The target is an Arc family DNA-binding protein from Bartonella, possibly a single domain of it.

Target sequence: MAKDTPGRGSDQFPLRFPDGMRDQLKRAAKENNRSLNAEIIARLELASSFEKERINLILERDHYKQREKSLFNEVNMIEVTAKKFASDLDEKDKEIRDLKDFEKKFKSYIDISNKQQSLLRRGFADSYLSYADFIDEILNKNGTDGKVDVSVLEKLSKRFRSSANWLLDDIKKTKNMFSNDKNN

Starting minibinder: MFLDKLKELTQEMVKLLGQLAAAIDKLKKGDGSKETIEELDELASKLEKVQPEMQTEIEKQMSFMEFIKK

Folding the sequences together gives this model.
């Protein structure tokens, strides 16, 4: 139990070697130019160094295993997200095609409606002119016998002609503005 | 939709012009009464009110076509 070495030593412990091991250590110590004690200590230090290196390699291996698992999960999440985006893009493309088809049909319908409107406005103008001409014929025949206000009829004729001219001028403006030559 | 409003206003114009034609026919048959003249004046005023509204709806349709072309 008094394991302290007085004097030059550190702790001392008697060590018994298997047969032949002491001679092997002596030969190695001589080759390395050192005492048997120094050879034994160097080998024990080397063994401790290998144990530390082994532990560090195990920790490094376990670190890379965790990184591999984490990266695998990340790739899976990216693949799921990319697949969803591809599906959403295909859906949007279909919606765009449907809207373009609707727009084309709607433009054709509006072109037909514009042609019909121009014909109707021409008919309205022709009706106004016809009625104005008839009223003017009445006024010229001296067909009023004091029962009819000549001023009112004269104003009506002028109003009908104004309305007709306005419609006809507007038809011209509309036609020129849209290049209606193709729609007529 | 403005196409529906344009259709309504156009139908109103056709209706009013039909009524105007009937009132003009009274004049052709010799009915120049004050009531007939007042009817003509009232129809003219109604037509003058509807006609600009119809033109406004036509202009909306034209503006929409210009927007679609872009």
């Amino acid at each position: 139990m008094a394991k302290d070495t007085p004097g030059r030593g550190s702790d001392q412990f008697p060590l018994r070697f298997p047969d032949g091991m002491r001679d092997q250590l002596k030969r190695a110590a001589k080759e390395n130019n050192r005492s048997l004690n120094a050879e034994i200590i160097a080998r024990l230090e080397l063994a401790s160094s290998f144990e530390k290196e082994r532990i560090n390699l195990i920790l490094e291996r376990d670190h890379y295993k965790q990184r591999e698992k984490s990266l695998f999960n990340e790739v899976n999440m990216i693949e799921v997200t990319a697949k969803k985006f591809a599906s959403d893009l295909d859906e949007k493309d279909k919606e765009i095609r449907d809207l373009k088809d609707f727009e084309k049909k709607f433009k054709s319908y509006i072109d037909i409606s514009n042609k019909q409107q121009s014909l109707l406005r021409r008919g309205f103008a022709d009706s106004y002119l016809s009625y104005a001409d008839f009223i003017d014929e009445i006024l010229n025949k001296n067909g009023t016998d004091g029962k009819v206000d000549v001023s009112v009829l004269e104003k009506l004729s002028k109003r009908f002609r104004s309305s007709a001219n306005w419609l006809l001028d507007d038809i011209k403006k509309t036609k020129n503005m849209f290049s209606n030559d193709k729609n007529n | 939709m403005f196409l529906d409003k344009l259709k309504e206003l156009t139908q109103e114009m056709v209706k009013l012009l039909g009524q105007l034609a009937a009132a003009i026919d009274k004049l052709k048959k010799g009915d120049g009464s004050k009531e007939t003249i007042e009817e003509l004046d009232e129809l003219a005023s109604k037509l003058e009110k509807v006609q600009p509204e119809m033109q406004t709806e036509i202009e909306k349709q034209m503006s929409f076509m210009e927007f679609i072309k872009k």

All structures and binding outcomes here are computed from models of the complex, not measured.

Relative to the starting design, K28W/L47Y/Q55V/K69W seems to strongly disfavor complex formation. No reliable pose emerges, so the cause is uncertain. In the starting binder, Lys28 in helix 1 rests on target Phe134, while in helix 2 Leu47 meets Tyr128 and Gln55 hydrogen-bonds to Asp170. Valine cannot make that bond, and the added aromatics may crowd the interface. The starting sequence remains the working design.

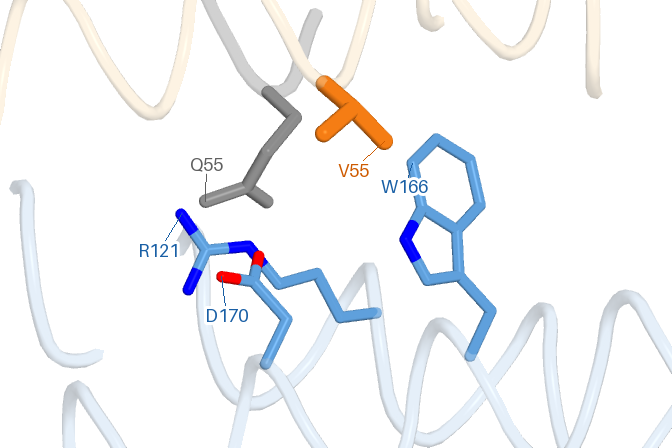
Q55V near target Arg121, Trp166 and Asp170, with the old side chain gray, the new one orange and target residues blue. Throughout, dashed lines are the polar contacts of just the one model drawn; only those that persist from model to model count as bonds in the text.

The variant carrying V14I/I58V/E59K/M62A outperforms the working design in predicted binding. Binder Ile14 keeps valine's contact with target Phe124. In helix 2, Val58 retains target Arg121 and adds Gln117, while Ala62 keeps Met177 and Phe178 but gives up Thr174. Binder Lys59 only grazes Asp170, though it removes a negative charge near that acid. Smaller side chains may seat the helix better, but no mutation is isolated. This becomes the working design.

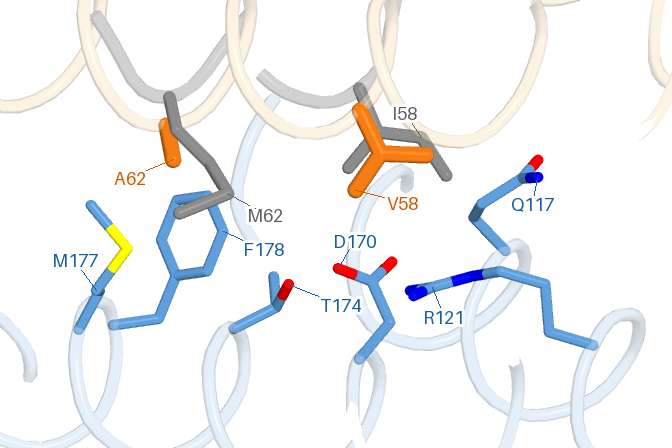
I58V and M62A with target Gln117, Arg121, Thr174, Met177 and Phe178.

D41E/F64Y/I68L/K69M is expected to leave binding as is. In helix 2, binder Glu41 lies against target Val152 and Leu156, losing the salt bridge that aspartate made with Arg159. Binder Tyr64 keeps Phe106, and Leu68 adds a backbone hydrogen bond to Lys107. Gains and losses may cancel, and the working design stays.

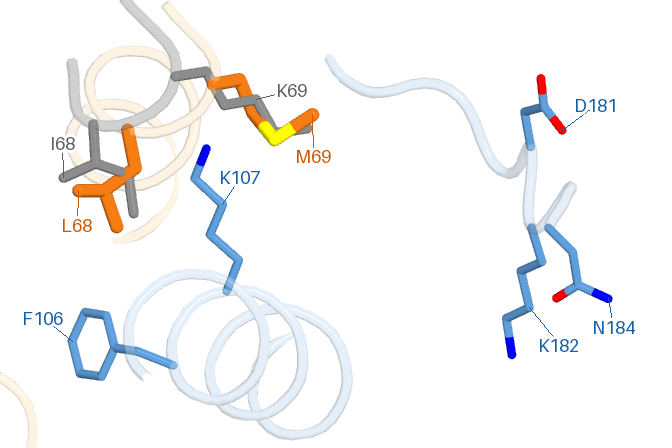
I68L and K69M beside target Phe106 and Lys107.

With I24L/L40I/I68V/K69N, the binder's modelled hold on the target is essentially unchanged. Binder Leu24 in helix 1 extends its packing from target Tyr131 to Phe134 and Ile135, and Ile40 keeps Leu156. At the binder's C-terminus, Asn69 hydrogen-bonds to Lys107, which lysine scarcely reached, but Val68 loses Phe106. Binder Ile37 also slips off Val152 and Leu153, perhaps offsetting the gains. Nothing is carried forward.

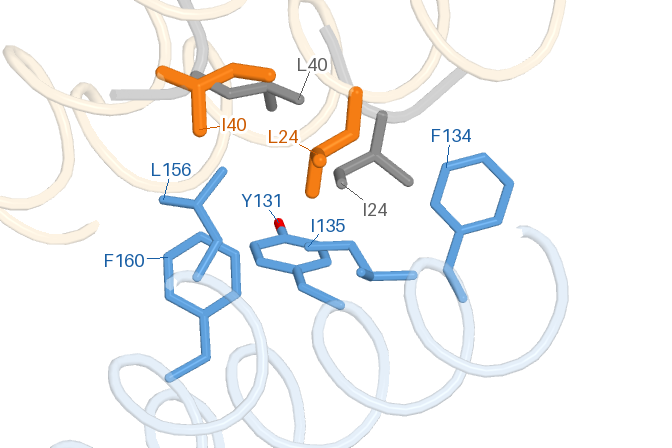
I24L and L40I among target Tyr131, Phe134, Ile135 and Leu156.

L20M/L47G/V58I/M65P seems to leave complex formation unaffected. Binder Met20 adds target Tyr128 to its aromatic neighbors, possibly covering for Gly47, which all but leaves that ring. Binder Ile58 adds Thr174. Pro65 abandons methionine's contacts with target Lys107, Ile110 and Phe178, and proline usually disrupts helices, so the contacts do not readily explain this tolerance. The working design stands.

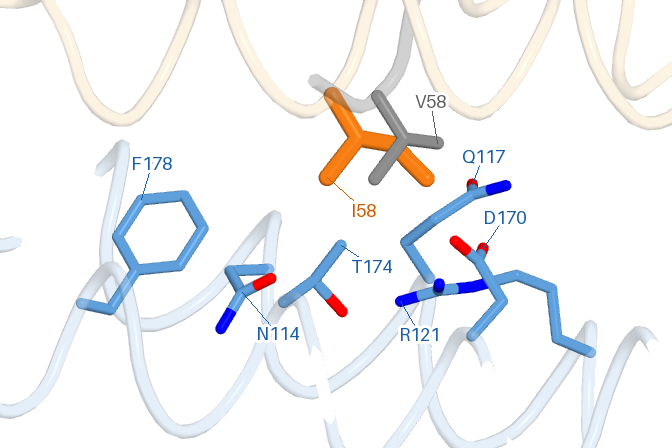
V58I with target Gln117, Arg121 and Thr174.

The L17A/L40F/A44L/Q55R variant underperforms the working design in predicted binding and is dropped. Shortening binder residue 17 in helix 1 loses target Tyr128. Binder Arg55 forms a salt bridge with Asp170, but loses Leu167 and sits near the like-charged Lys173. Binder Phe40 and Leu44 both press on target Phe160. Lost packing, repulsion or crowding could each contribute.

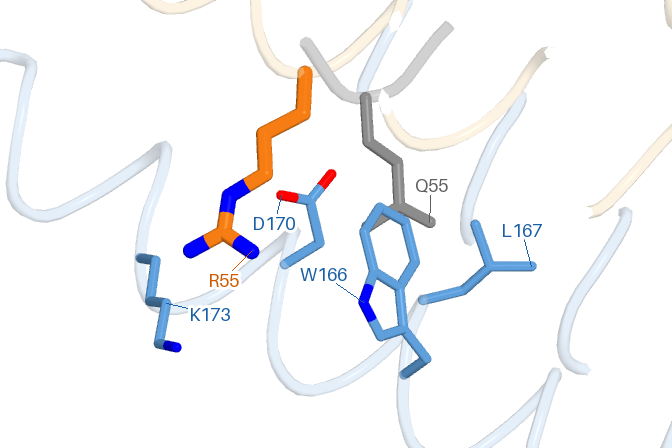
Q55R near target Trp166, Leu167, Asp170 and Lys173.

L47M/V58W/A62Y/F64W is expected to leave binding about where it is. Binder Trp58 spreads well beyond valine's footprint, reaching target Ser118, Asp170, Ile171 and Thr174 and hydrogen-bonding to Asn114. Binder Tyr62 trades Met177 for Asn114 and Thr174, while Met47 and Trp64 keep their positions' partners. This stretch of helix 2 apparently has room for large rings, without net benefit here. The variant is not kept.

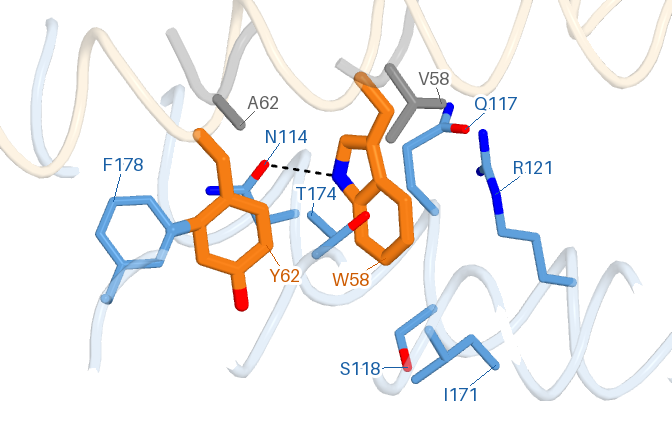
V58W and A62Y with target Asn114, Gln117, Arg121, Thr174 and Phe178.

With L6Y/A21M/L47R/F64L, the predicted hold loosens sharply, and the complex cannot be modelled with confidence. In the working design, binder Leu6 in helix 1 lies on target Gln117, Ala21 skims Tyr131, and Leu47 packs against Tyr128. Arginine at 47 could force a charge into a largely nonpolar site, though the extra bulk at 6 and 21 may also matter. The mutations are discarded.

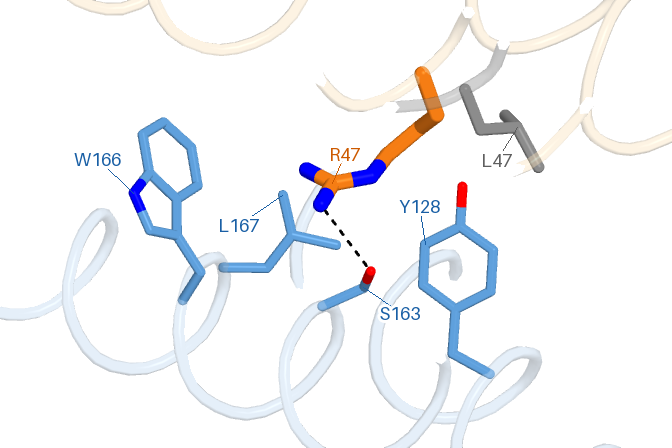
L47R near target Tyr128, Ser163, Trp166 and Leu167.

L27I/K28R/K59R/F64W seems to have no appreciable effect on complex formation. At the end of helix 1, binder Ile27 keeps target Phe134 but loses Ile138, and Arg28 rests on Phe134 as lysine did. Binder Arg59 turns a glancing contact with Asp170 into a salt bridge, which may be too exposed to add much. The working design is unchanged.

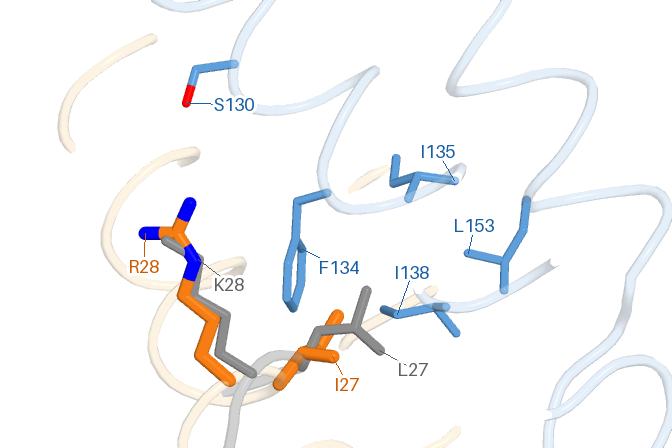
L27I and K28R beside target Phe134 and Ile138.

The binder carrying L40M/D41S/Q51S/V58D matches the working design in predicted binding and does not replace it. Binder Ser41 loses the salt bridge to target Arg159. Binder Ser51, midway along helix 2, contacts Trp166 but lacks glutamine's hydrogen bonds to Tyr128 and the Ser163 backbone. Binder Asp58 may compensate by pairing with Arg121 and hydrogen-bonding to Thr174, despite the nearby negative Asp170.

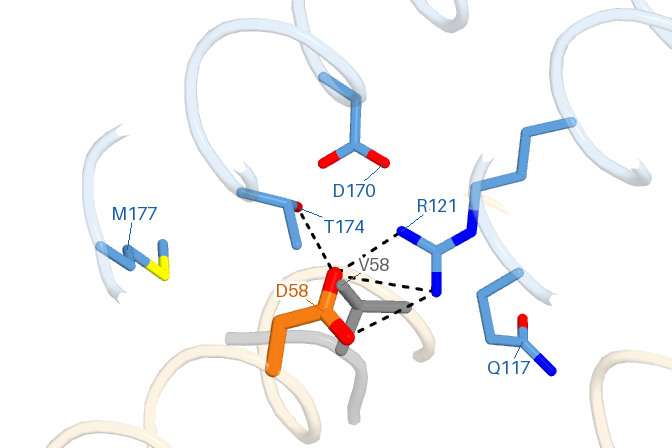
V58D among target Arg121, Asp170 and Thr174.

L6I/L17Y/L47R/K69H is expected to weaken binding greatly and is rejected. There is no dependable pose to inspect. Arginine again replaces binder Leu47 beside target Tyr128, strengthening the suspicion that a charge is unwelcome there, although binder Leu6 also changes in both variants. Binder Tyr17 would additionally bring a hydroxyl to where leucine packs against Phe124 and Tyr128.

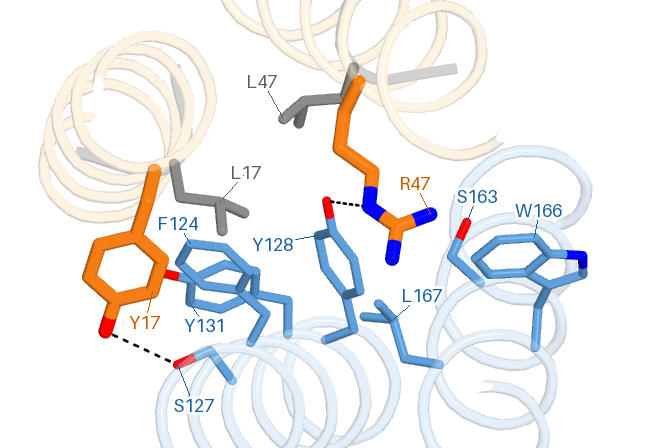
L17Y and L47R with target Phe124, Tyr128, Tyr131 and Trp166.

With L17F/I37V/Q51A/F64L, the computed hold stays about the same. Binder Phe17 keeps target Phe124 and Tyr128 and adds Ser127. Early in helix 2, the shorter Val37 retains Val152 and Leu153 but loses Val148. Binder Ala51 gives up glutamine's hydrogen bonds, again suggesting they are dispensable, and Leu64 still meets Phe106. The working design is retained.

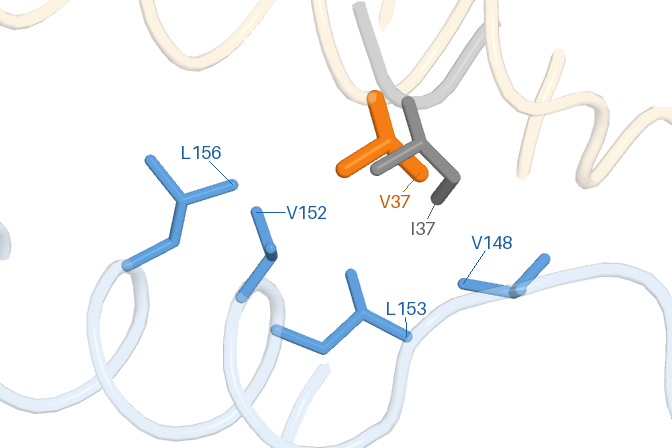
I37V against target Val148, Val152 and Leu153.

Relative to the working design, L27A/K28E/L40T/V58T seems to disfavor complex formation severely, leaving no trustworthy pose. Binder Leu27 and Lys28 had covered target Phe134, with Leu27 also on Ile138, and Leu40 had packed on Leu156. Smaller or more polar replacements plausibly strip this hydrophobic patch of its partners. Binder Thr58 is a less likely cause, given the variety tolerated there. None is adopted.

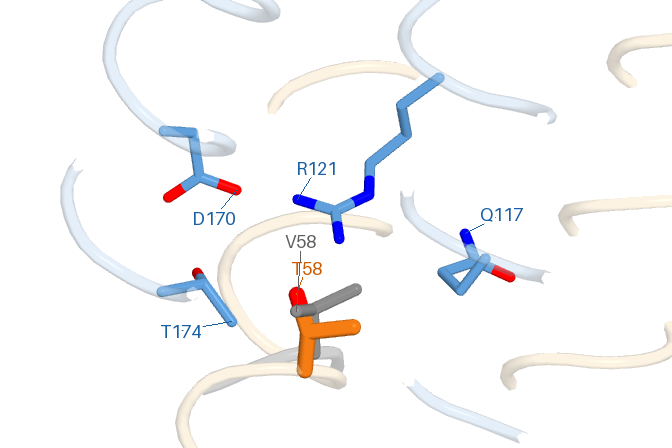
V58T laid onto the working design's pose, near target Gln117, Arg121, Asp170 and Thr174.

The I14L/A21G/E48D/E66D variant is level with the working design in predicted binding and is set aside. Binder Leu14 stays on target Phe124, and Gly21 makes a backbone hydrogen bond to Tyr131. In helix 2, the shorter Asp48 preserves the salt bridge to Arg159, although binder Ser45 loses its hydrogen bond there. These mostly conservative swaps appear to preserve the chemistry that matters.

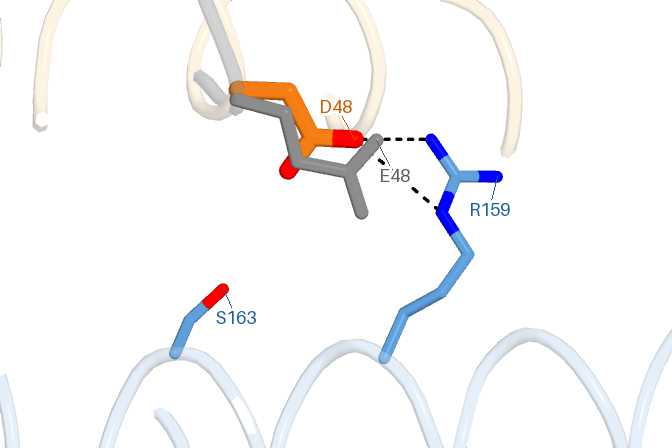
E48D beside target Arg159 and Ser163.

L17F/Q61M/I68L/K69N is expected to improve binding. Binder Met61 in helix 2 packs against target Ile110, Ser113 and Asn114, which glutamine only brushed. Binder Phe17 again adds Ser127, and both the Leu68 backbone and Asn69 hydrogen-bond to Lys107. Binder Phe2 and Phe64 also gain contact with Ile110 as Leu3 leaves it. The other three mutations each appeared in neutral variants, making Q61M a plausible contributor, though it is not isolated. This becomes the working design.

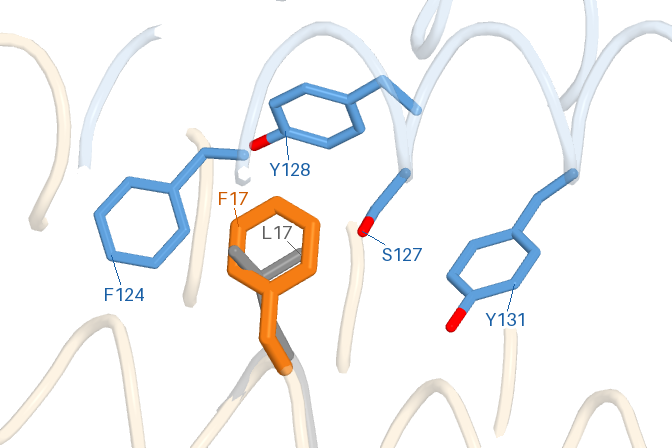
L17F among target Phe124, Ser127, Tyr128 and Tyr131.

The best design overall carries V14I/L17F/I58V/E59K/Q61M/M62A/I68L/K69N. It has a confidently modelled interface and is predicted to bind better than the start.

Final sequence: MFLDKLKELTQEMIKLFGQLAAAIDKLKKGDGSKETIEELDELASKLEKVQPEMQTEVKKMASFMEFLNK

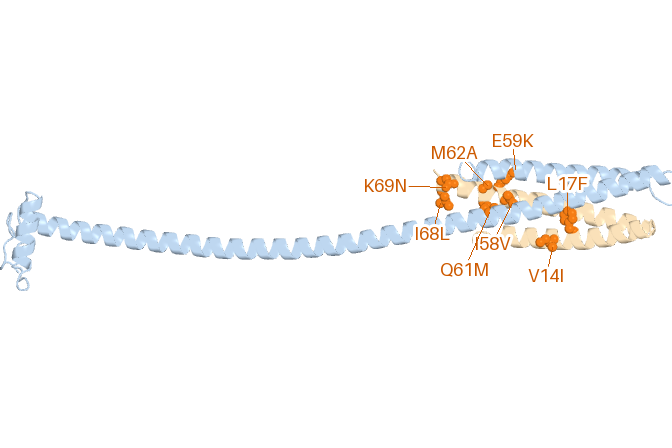
The final complex, with the target pale blue, the binder pale orange and side chains that differ from the start as orange spheres.

The predictions favor a two-helix binder that covers the target's long hydrophobic face. Binder positions 13, 14, 17, 20, 24 and 27 suit nonpolar side chains against the run of target aromatics from Phe124 to Phe134, with leucine or phenylalanine at 17 and lysine or arginine at 28. Positions 37 and 40 suit aliphatic residues facing Val152, Leu153 and Leu156. Near target Phe106, Ile110 and Phe178, the best design places phenylalanine at 2 and 64, methionine at 61 and 65, alanine at 62 and leucine at 68.

The favored polar contacts are an acid at binder position 48 for target Arg159, glutamine at 55 beside Trp166 and Asp170, and hydrogen bonds from the C-terminus to Lys107. Binder positions 41, 51 and 58 are more permissive.

The predictions argue against arginine or tyrosine at binder position 47, where leucine, methionine and glycine are tolerated, and against eroding the packing at 17, 27 and 40. Replacing Leu6 or Gln55, or putting tryptophan or glutamate at 28, also accompanies weaker predicted binding. Each caution is an inference from mutations made together.